User: Here are rat profilin-3 and a nanobody designed against it. How does the starting design sit?

Target: MGDWKGYISAVLRDQRIDDVAIVGHSDNRCVWASRPGGLLAAISPQEVGVLTGPDRHTFLQTGLSVAGRRCCVIRDYLLAEGDGVLDARTKGLDGRAICVGHTPRALLVLMGRRGVHGGILNKTVHDLIGGLREQCS

Starting nanobody: ELQLVESGGGLVQAGGSLTVSCAASGFTSDALRSHWSRQAPGKERELVATIYMFGGTKYADTVKGRFTISRDNAKNTLYLQMNSLKPEDTAMYYCARVEGVGPDGDYWGQGTQVTVSG

This is the structural model for those sequences.
Amino acid sequence: MGDWKGYISAVLRDQRIDDVAIVGHSDNRCVWASRPGGLLAAISPQEVGVLTGPDRHTFLQTGLSVAGRRCCVIRDYLLAEGDGVLDARTKGLDGRAICVGHTPRALLVLMGRRGVHGGILNKTVHDLIGGLREQCS
Amino acid sequence: ELQLVESGGGLVQAGGSLTVSCAASGFTSDALRSHWSRQAPGKERELVATIYMFGGTKYADTVKGRFTISRDNAKNTLYLQMNSLKPEDTAMYYCARVEGVGPDGDYWGQGTQVTVSG
């Protein structure tokens, strides 16, 4: 297993990204690594269950939670072959883009800084999960 | 000061082998990925091989089975082993480090010339 601390640091060098977490979705639905002091460290197993669950329709109507924050789901291809990304945005005045990428071992979750468009995060997550899927660990 | 310096290029006969190296200095953290690209005269720069932070690799179809990317993290050096070289492999070979996401995260070396006669 690689050093997730270095990976987290490398992702956060982009000033458009506020937070990042690596989250298990199979045997252990816990946050494996995240920004120290970051909000995404609070992602719960229950939230992972909703994100990766078989019901792909209810949250399009009612939203879902990420790290205790209510989100609107913009677009869901998280479990789709050839894609693997879900786009969301937190509700309220401080709406932040959130983007979730699926790999066989873990989810990659990014949160954008205030004002950052979801499209930027979507492109970023696609690039990152492509790299993670190529890695041996 | 952040630097990438390629070396090991030269003239080699078709069917021969060559290793090019890329020494990195000044970087304080691991790269998300590193890669070799090449540019032949009159052509666009082409991605050749990539190595990711945790060791995964990917190759252009034109070099699969002949080229191997590797690295030595202790020496902060990236390698490209090129076997079964063809005249079509003649190019300036560049290493790059991707330190972050987005367009401003890439660092490039100056290149090393590989010439395959044959």

Reply: It lies across the helices near the target's two ends. These structures and binding effects are model predictions, so experiments might show something different. Numbering runs sequentially along each chain, without an antibody scheme.

In CDR2, Phe54 nestles among target Gly2, Asp3, Trp4, Tyr7, Leu132 and Gln135, while Tyr52 rests on target Gly131, Glu134 and Gln135. Binder Met53 and CDR1's Leu32 both meet target Tyr7. In CDR3, Val101 covers target Asp14, Thr124 and Leu128, and Glu99 forms a salt bridge with target Arg13.

User: What does Y52V+F54L+E99Q do?

Reply: It is predicted to destabilize the complex greatly, so the starting design remains the template, the best so far on which mutations are made. Both CDR2 rings become smaller aliphatic groups, and binder position 99 loses its charge. No reliable placement emerges, and the three effects cannot be separated.

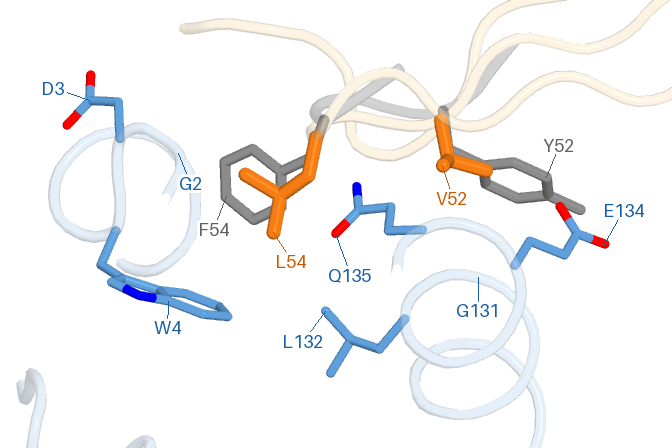
F54L and Y52V are shown with old side chains in gray, new ones in orange, and target Gly2, Asp3, Trp4, Gly131, Leu132, Glu134 and Gln135 in blue. Only one of the repeated predictions is pictured each time, with dashes for its possible hydrogen bonds; the text follows the consensus of the predictions, so the two can differ.

User: What about D30N+V101L+P103A?

Reply: The model finds it about as likely to bind, and the template stays. Binder Leu101 keeps valine's partners, reaches target Val11 and adds backbone hydrogen bonds to Asp14 and Arg16. Binder positions 30 and 103 remain peripheral. Hydrogen bonds from binder Ser29 and Phe54 disappear, perhaps offsetting the gains.

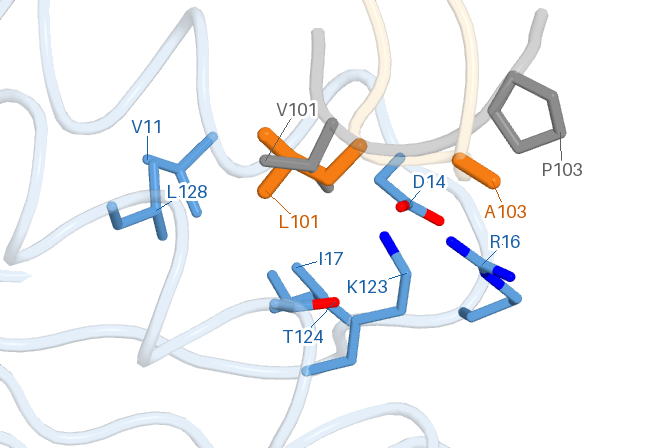
V101L and P103A appear with target Val11, Asp14, Arg16, Lys123, Thr124 and Leu128.

User: And E99L alone?

Reply: The calculation favors it, and E99L enters the template. This CDR3 residue keeps its backbone hydrogen bond to target Arg13 but trades the salt bridge for packing. Arginine has a hydrocarbon stem beneath its charged tip, which plausibly suits leucine in this version of the loop.

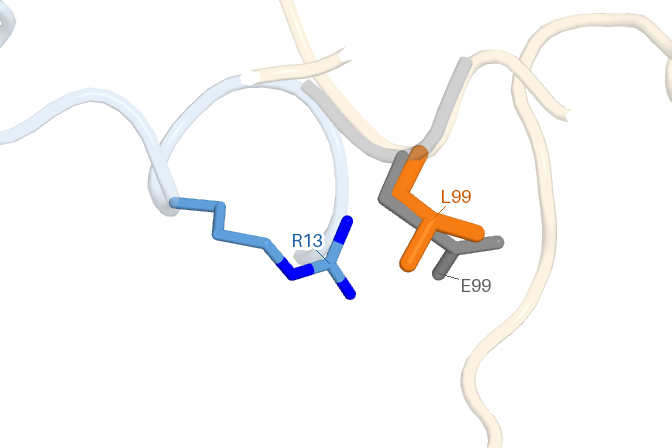
E99L is shown beside target Arg13.

User: How does D30N fare by itself?

Reply: Predicted stability is essentially unchanged, so it is not kept. In CDR1, Asp30 rests against target Gly6, whereas asparagine only grazes Gly6 and Ala10. A salt bridge forms between binder Arg33 and target Asp127, without evident net benefit.

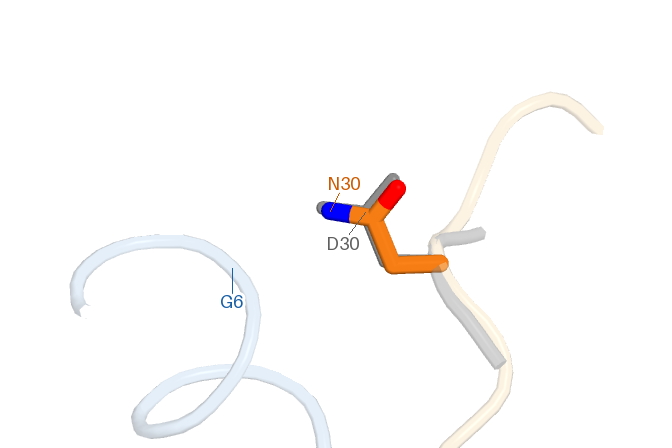
D30N is shown near target Gly6.

User: What happens with Y52T+L99D?

Reply: By the model, this design is far less likely to bind, and the template stands. Threonine probably cannot cover target Gly131, Glu134 and Gln135 as tyrosine does, and aspartate offers target Arg13 less hydrocarbon than leucine. With no dependable bound structure, either mutation could be responsible.

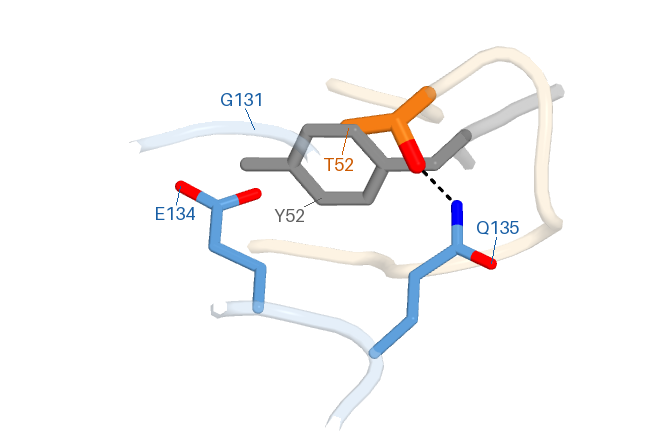
Y52T appears with target Gly131, Glu134 and Gln135.

User: And F54Q+G102D?

Reply: It is strongly disfavored by the calculation and is dropped. Glutamine replaces the ring lying against target Trp4 and Tyr7 with a flexible polar group. Aspartate adds charge where binder Gly102 skims target Asp14 and Arg16. The model cannot settle on a placement, so neither cost is isolated.

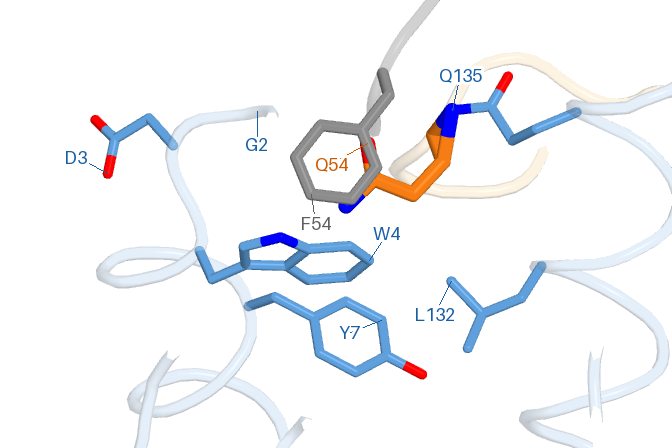
F54Q is shown among target Gly2, Asp3, Trp4, Tyr7, Leu132 and Gln135.

User: What does F54Y do?

Reply: It is predicted to destabilize the complex severely, so the template keeps Phe54. One added hydroxyl leaves the nanobody without a trustworthy placement. The site around target Trp4, Tyr7 and Gln135 may lack room or a hydrogen-bond partner for a polar group at the ring's tip.

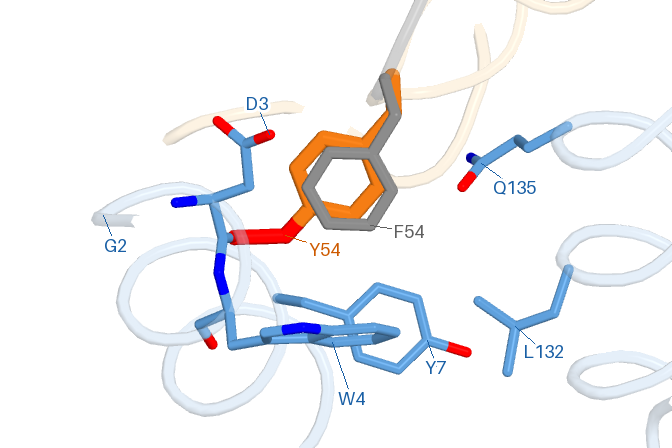
F54Y appears with target Gly2, Asp3, Trp4, Tyr7, Leu132 and Gln135.

User: How about V101P+G102N+G105D?

Reply: This design is much more likely to bind, by the model, and all three CDR3 mutations join E99L in the template. Pro101 retains valine's contacts with target Asp14, Thr124 and Leu128 and adds Val11. Where glycine hardly reached the target, binder Asn102 lies against Asp14 and Arg16 and makes a backbone hydrogen bond to Asp14. Binder Asp105 comes just within reach of target Arg13.

Adding proline and replacing two glycines may also stiffen the loop, lowering the cost of ordering it. No single mutation can be credited.

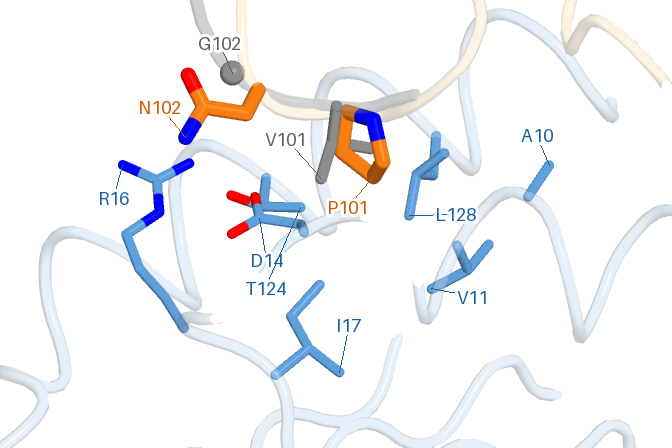
V101P and G102N are shown with target Val11, Asp14, Arg16, Thr124 and Leu128.

User: What comes of Y52T+G100V?

Reply: The calculation strongly disfavors it, and neither mutation is kept. The ring on the target's C-terminal helix is again removed, while valine adds bulk where binder Gly100 brushes target Ala10 and Arg13. The placement is too uncertain to interpret, though suspicion of threonine at binder position 52 grows.

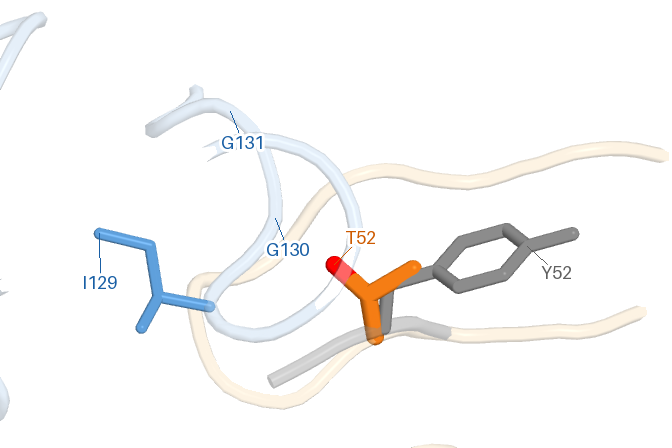
Y52T is shown with the old binder laid onto the new pose, near target Ile129, Gly130 and Gly131.

User: And S29E+R33S?

Reply: It is neither favored nor disfavored by the calculation, leaving the template unchanged. Binder Glu29 replaces serine's hydrogen bond to target Arg13 with packing and a salt bridge, and binder position 33 has no lasting contact either way. Other contacts shift in both directions, including loss of the template's salt bridge from Lys58 to target Glu134, so the changes may cancel.

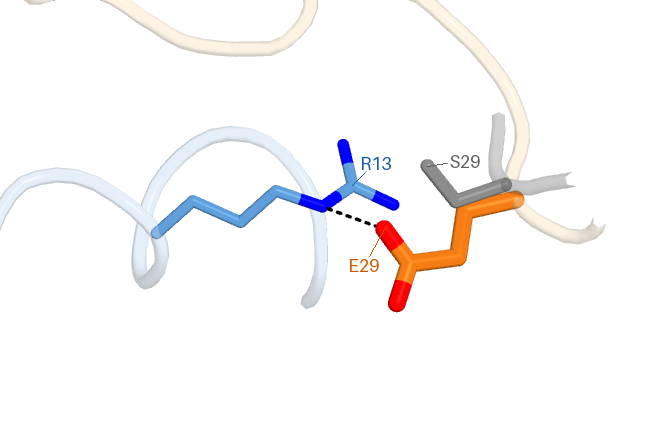
S29E is shown beside target Arg13.

User: What about L99E+N102S?

Reply: Predicted stability stays about level, and the template holds. Binder Glu99 lies against target Arg13, with neither leucine's backbone hydrogen bond nor its own earlier salt bridge. Binder Ser102 still meets target Asp14 but loses the hydrogen bond and the Arg16 contact. These losses do not explain a level result. Leucine's earlier advantage may depend on the surrounding loop, and binder Asn102 looks replaceable.

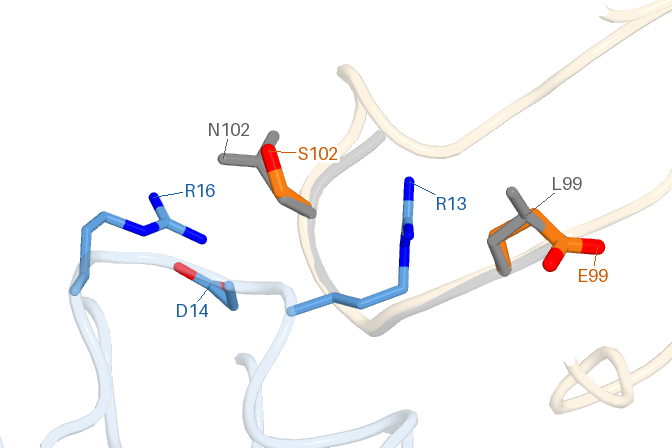
N102S and L99E appear with target Arg13, Asp14 and Arg16.

User: How does G55H fare?

Reply: By the model, binding is about equally likely, so the template keeps glycine. Either residue at this CDR2 position only skims target Gln135, suggesting that histidine finds little to engage. Elsewhere, binder Asp105 gains a salt bridge to target Arg13 while binder Asn102 loses its hydrogen bond.

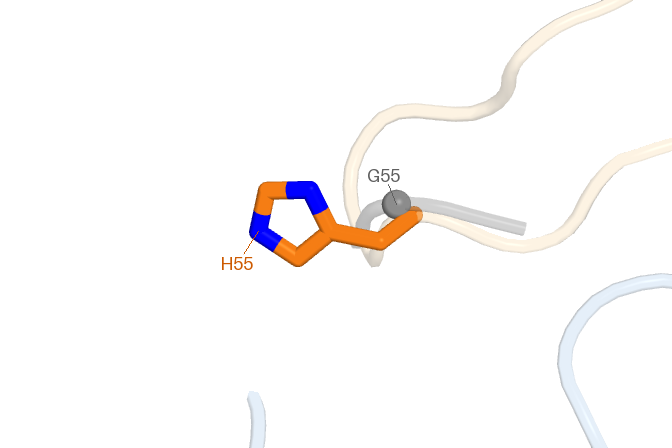
G55H is shown with no target residue close enough to be drawn.

User: And F54R?

Reply: It is predicted to destabilize the complex and is not adopted. Arginine hydrogen-bonds to the backbone of target Met1 and Asp3 and still engages Trp4 and Gln135, but loses the ring's packing against Gly2, Asp3 and Tyr7. Binder Pro101 also parts from target Leu128, and binder Lys58 loses its salt bridge. The new polar bonds apparently cannot replace the ring's fit.

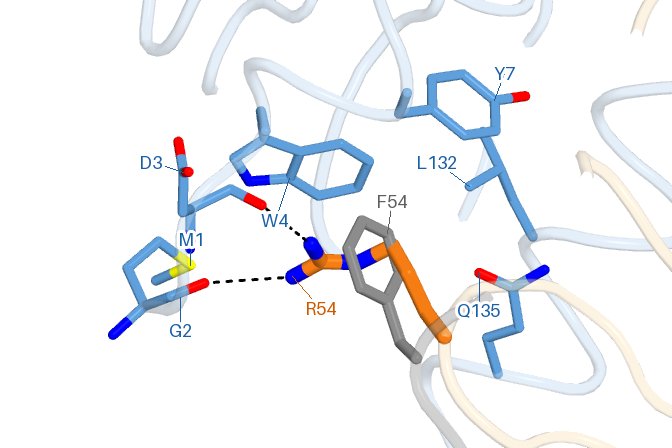
F54R is shown among target Met1, Gly2, Asp3, Trp4, Tyr7 and Gln135.

User: What does D30N+Y52F+G100F do?

Reply: The model makes it far less likely to bind, so the template is retained. Binder Phe52 keeps target Gly131 and Glu134 but loses Gln135. Binder Met53 leaves target Gly6, and binder Lys58 leaves target Glu134. There are gains too: from previously marginal positions, binder Asn30 makes a backbone hydrogen bond to target Arg13, and binder Phe100 leans on that arginine.

Since D30N alone is neutral in an earlier template, the missing hydroxyl or the bulk at position 100 is the likelier cause.

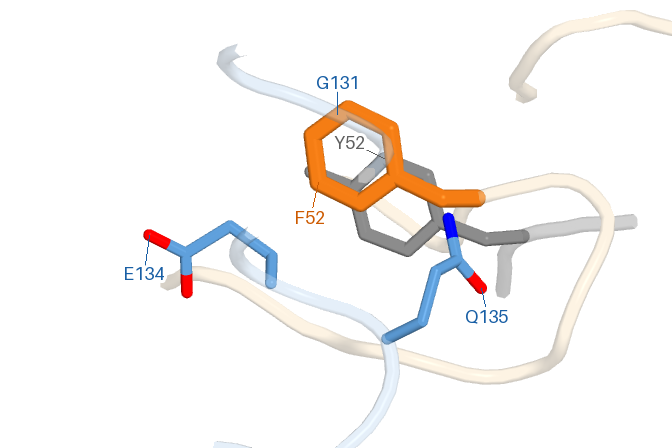
Y52F appears with target Gly131, Glu134 and Gln135.

User: What about S29F+D106T?

Reply: It is predicted to stabilize the complex, and both mutations enter the template. In CDR1, Phe29 gives up serine's hydrogen bond and only grazes target Arg13. Position 106 in CDR3 has no persistent contact before or after, so these residues' own contacts do not explain the gain. Binder Asp105 forms a salt bridge with target Arg13, but that also appears in designs that do not improve.

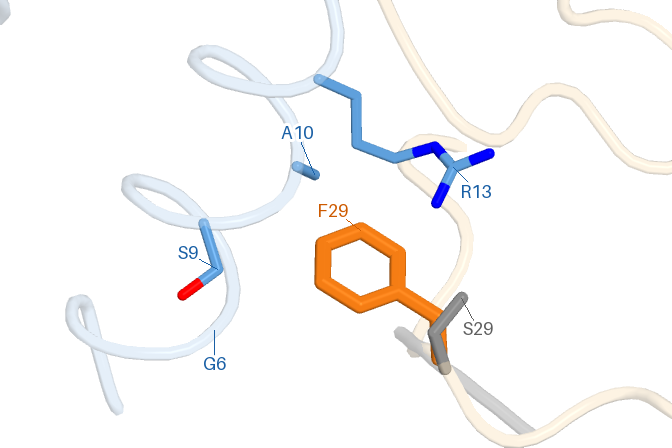
S29F is shown with target Gly6, Ser9, Ala10 and Arg13.

User: Which design is best overall, and what does this target want?

Reply: The best is S29F+E99L+V101P+G102N+G105D+D106T, which has a confidently modelled interface and is predicted to be far more likely to bind than the start.

Final nanobody: ELQLVESGGGLVQAGGSLTVSCAASGFTFDALRSHWSRQAPGKERELVATIYMFGGTKYADTVKGRFTISRDNAKNTLYLQMNSLKPEDTAMYYCARVLGPNPDDTYWGQGTQVTVSG

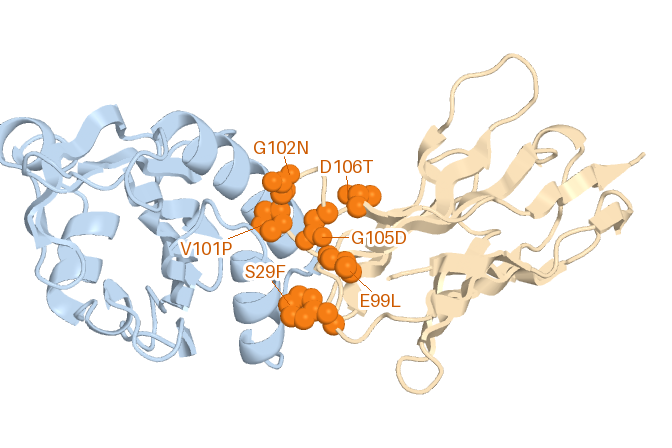
The final complex shows the target in pale blue and the binder in pale orange, with side chains that differ from the start as orange spheres.

The predictions favor phenylalanine at binder position 54, against target Trp4 and Tyr7. Tyrosine and arginine are each disfavored there. They also support keeping binder Tyr52 on the C-terminal helix and glycine at 100, although replacements at those positions only come with other mutations. Binder Leu32 and Met53 supply nonpolar contact around target Tyr7, and binder Lys58 pairs with target Glu134, but none of the three is varied.

In CDR3, the favored combination has Pro101 against target Val11, Thr124 and Leu128, a small polar residue at 102, and Leu99 and Asp105 beside target Arg13. Binder positions 30, 33 and 55 appear tolerant of the mutations tried. Overall, the predictions favor refining CDR3 while leaving the CDR2 rings intact, and they argue against trading that ring packing for extra polar bonds.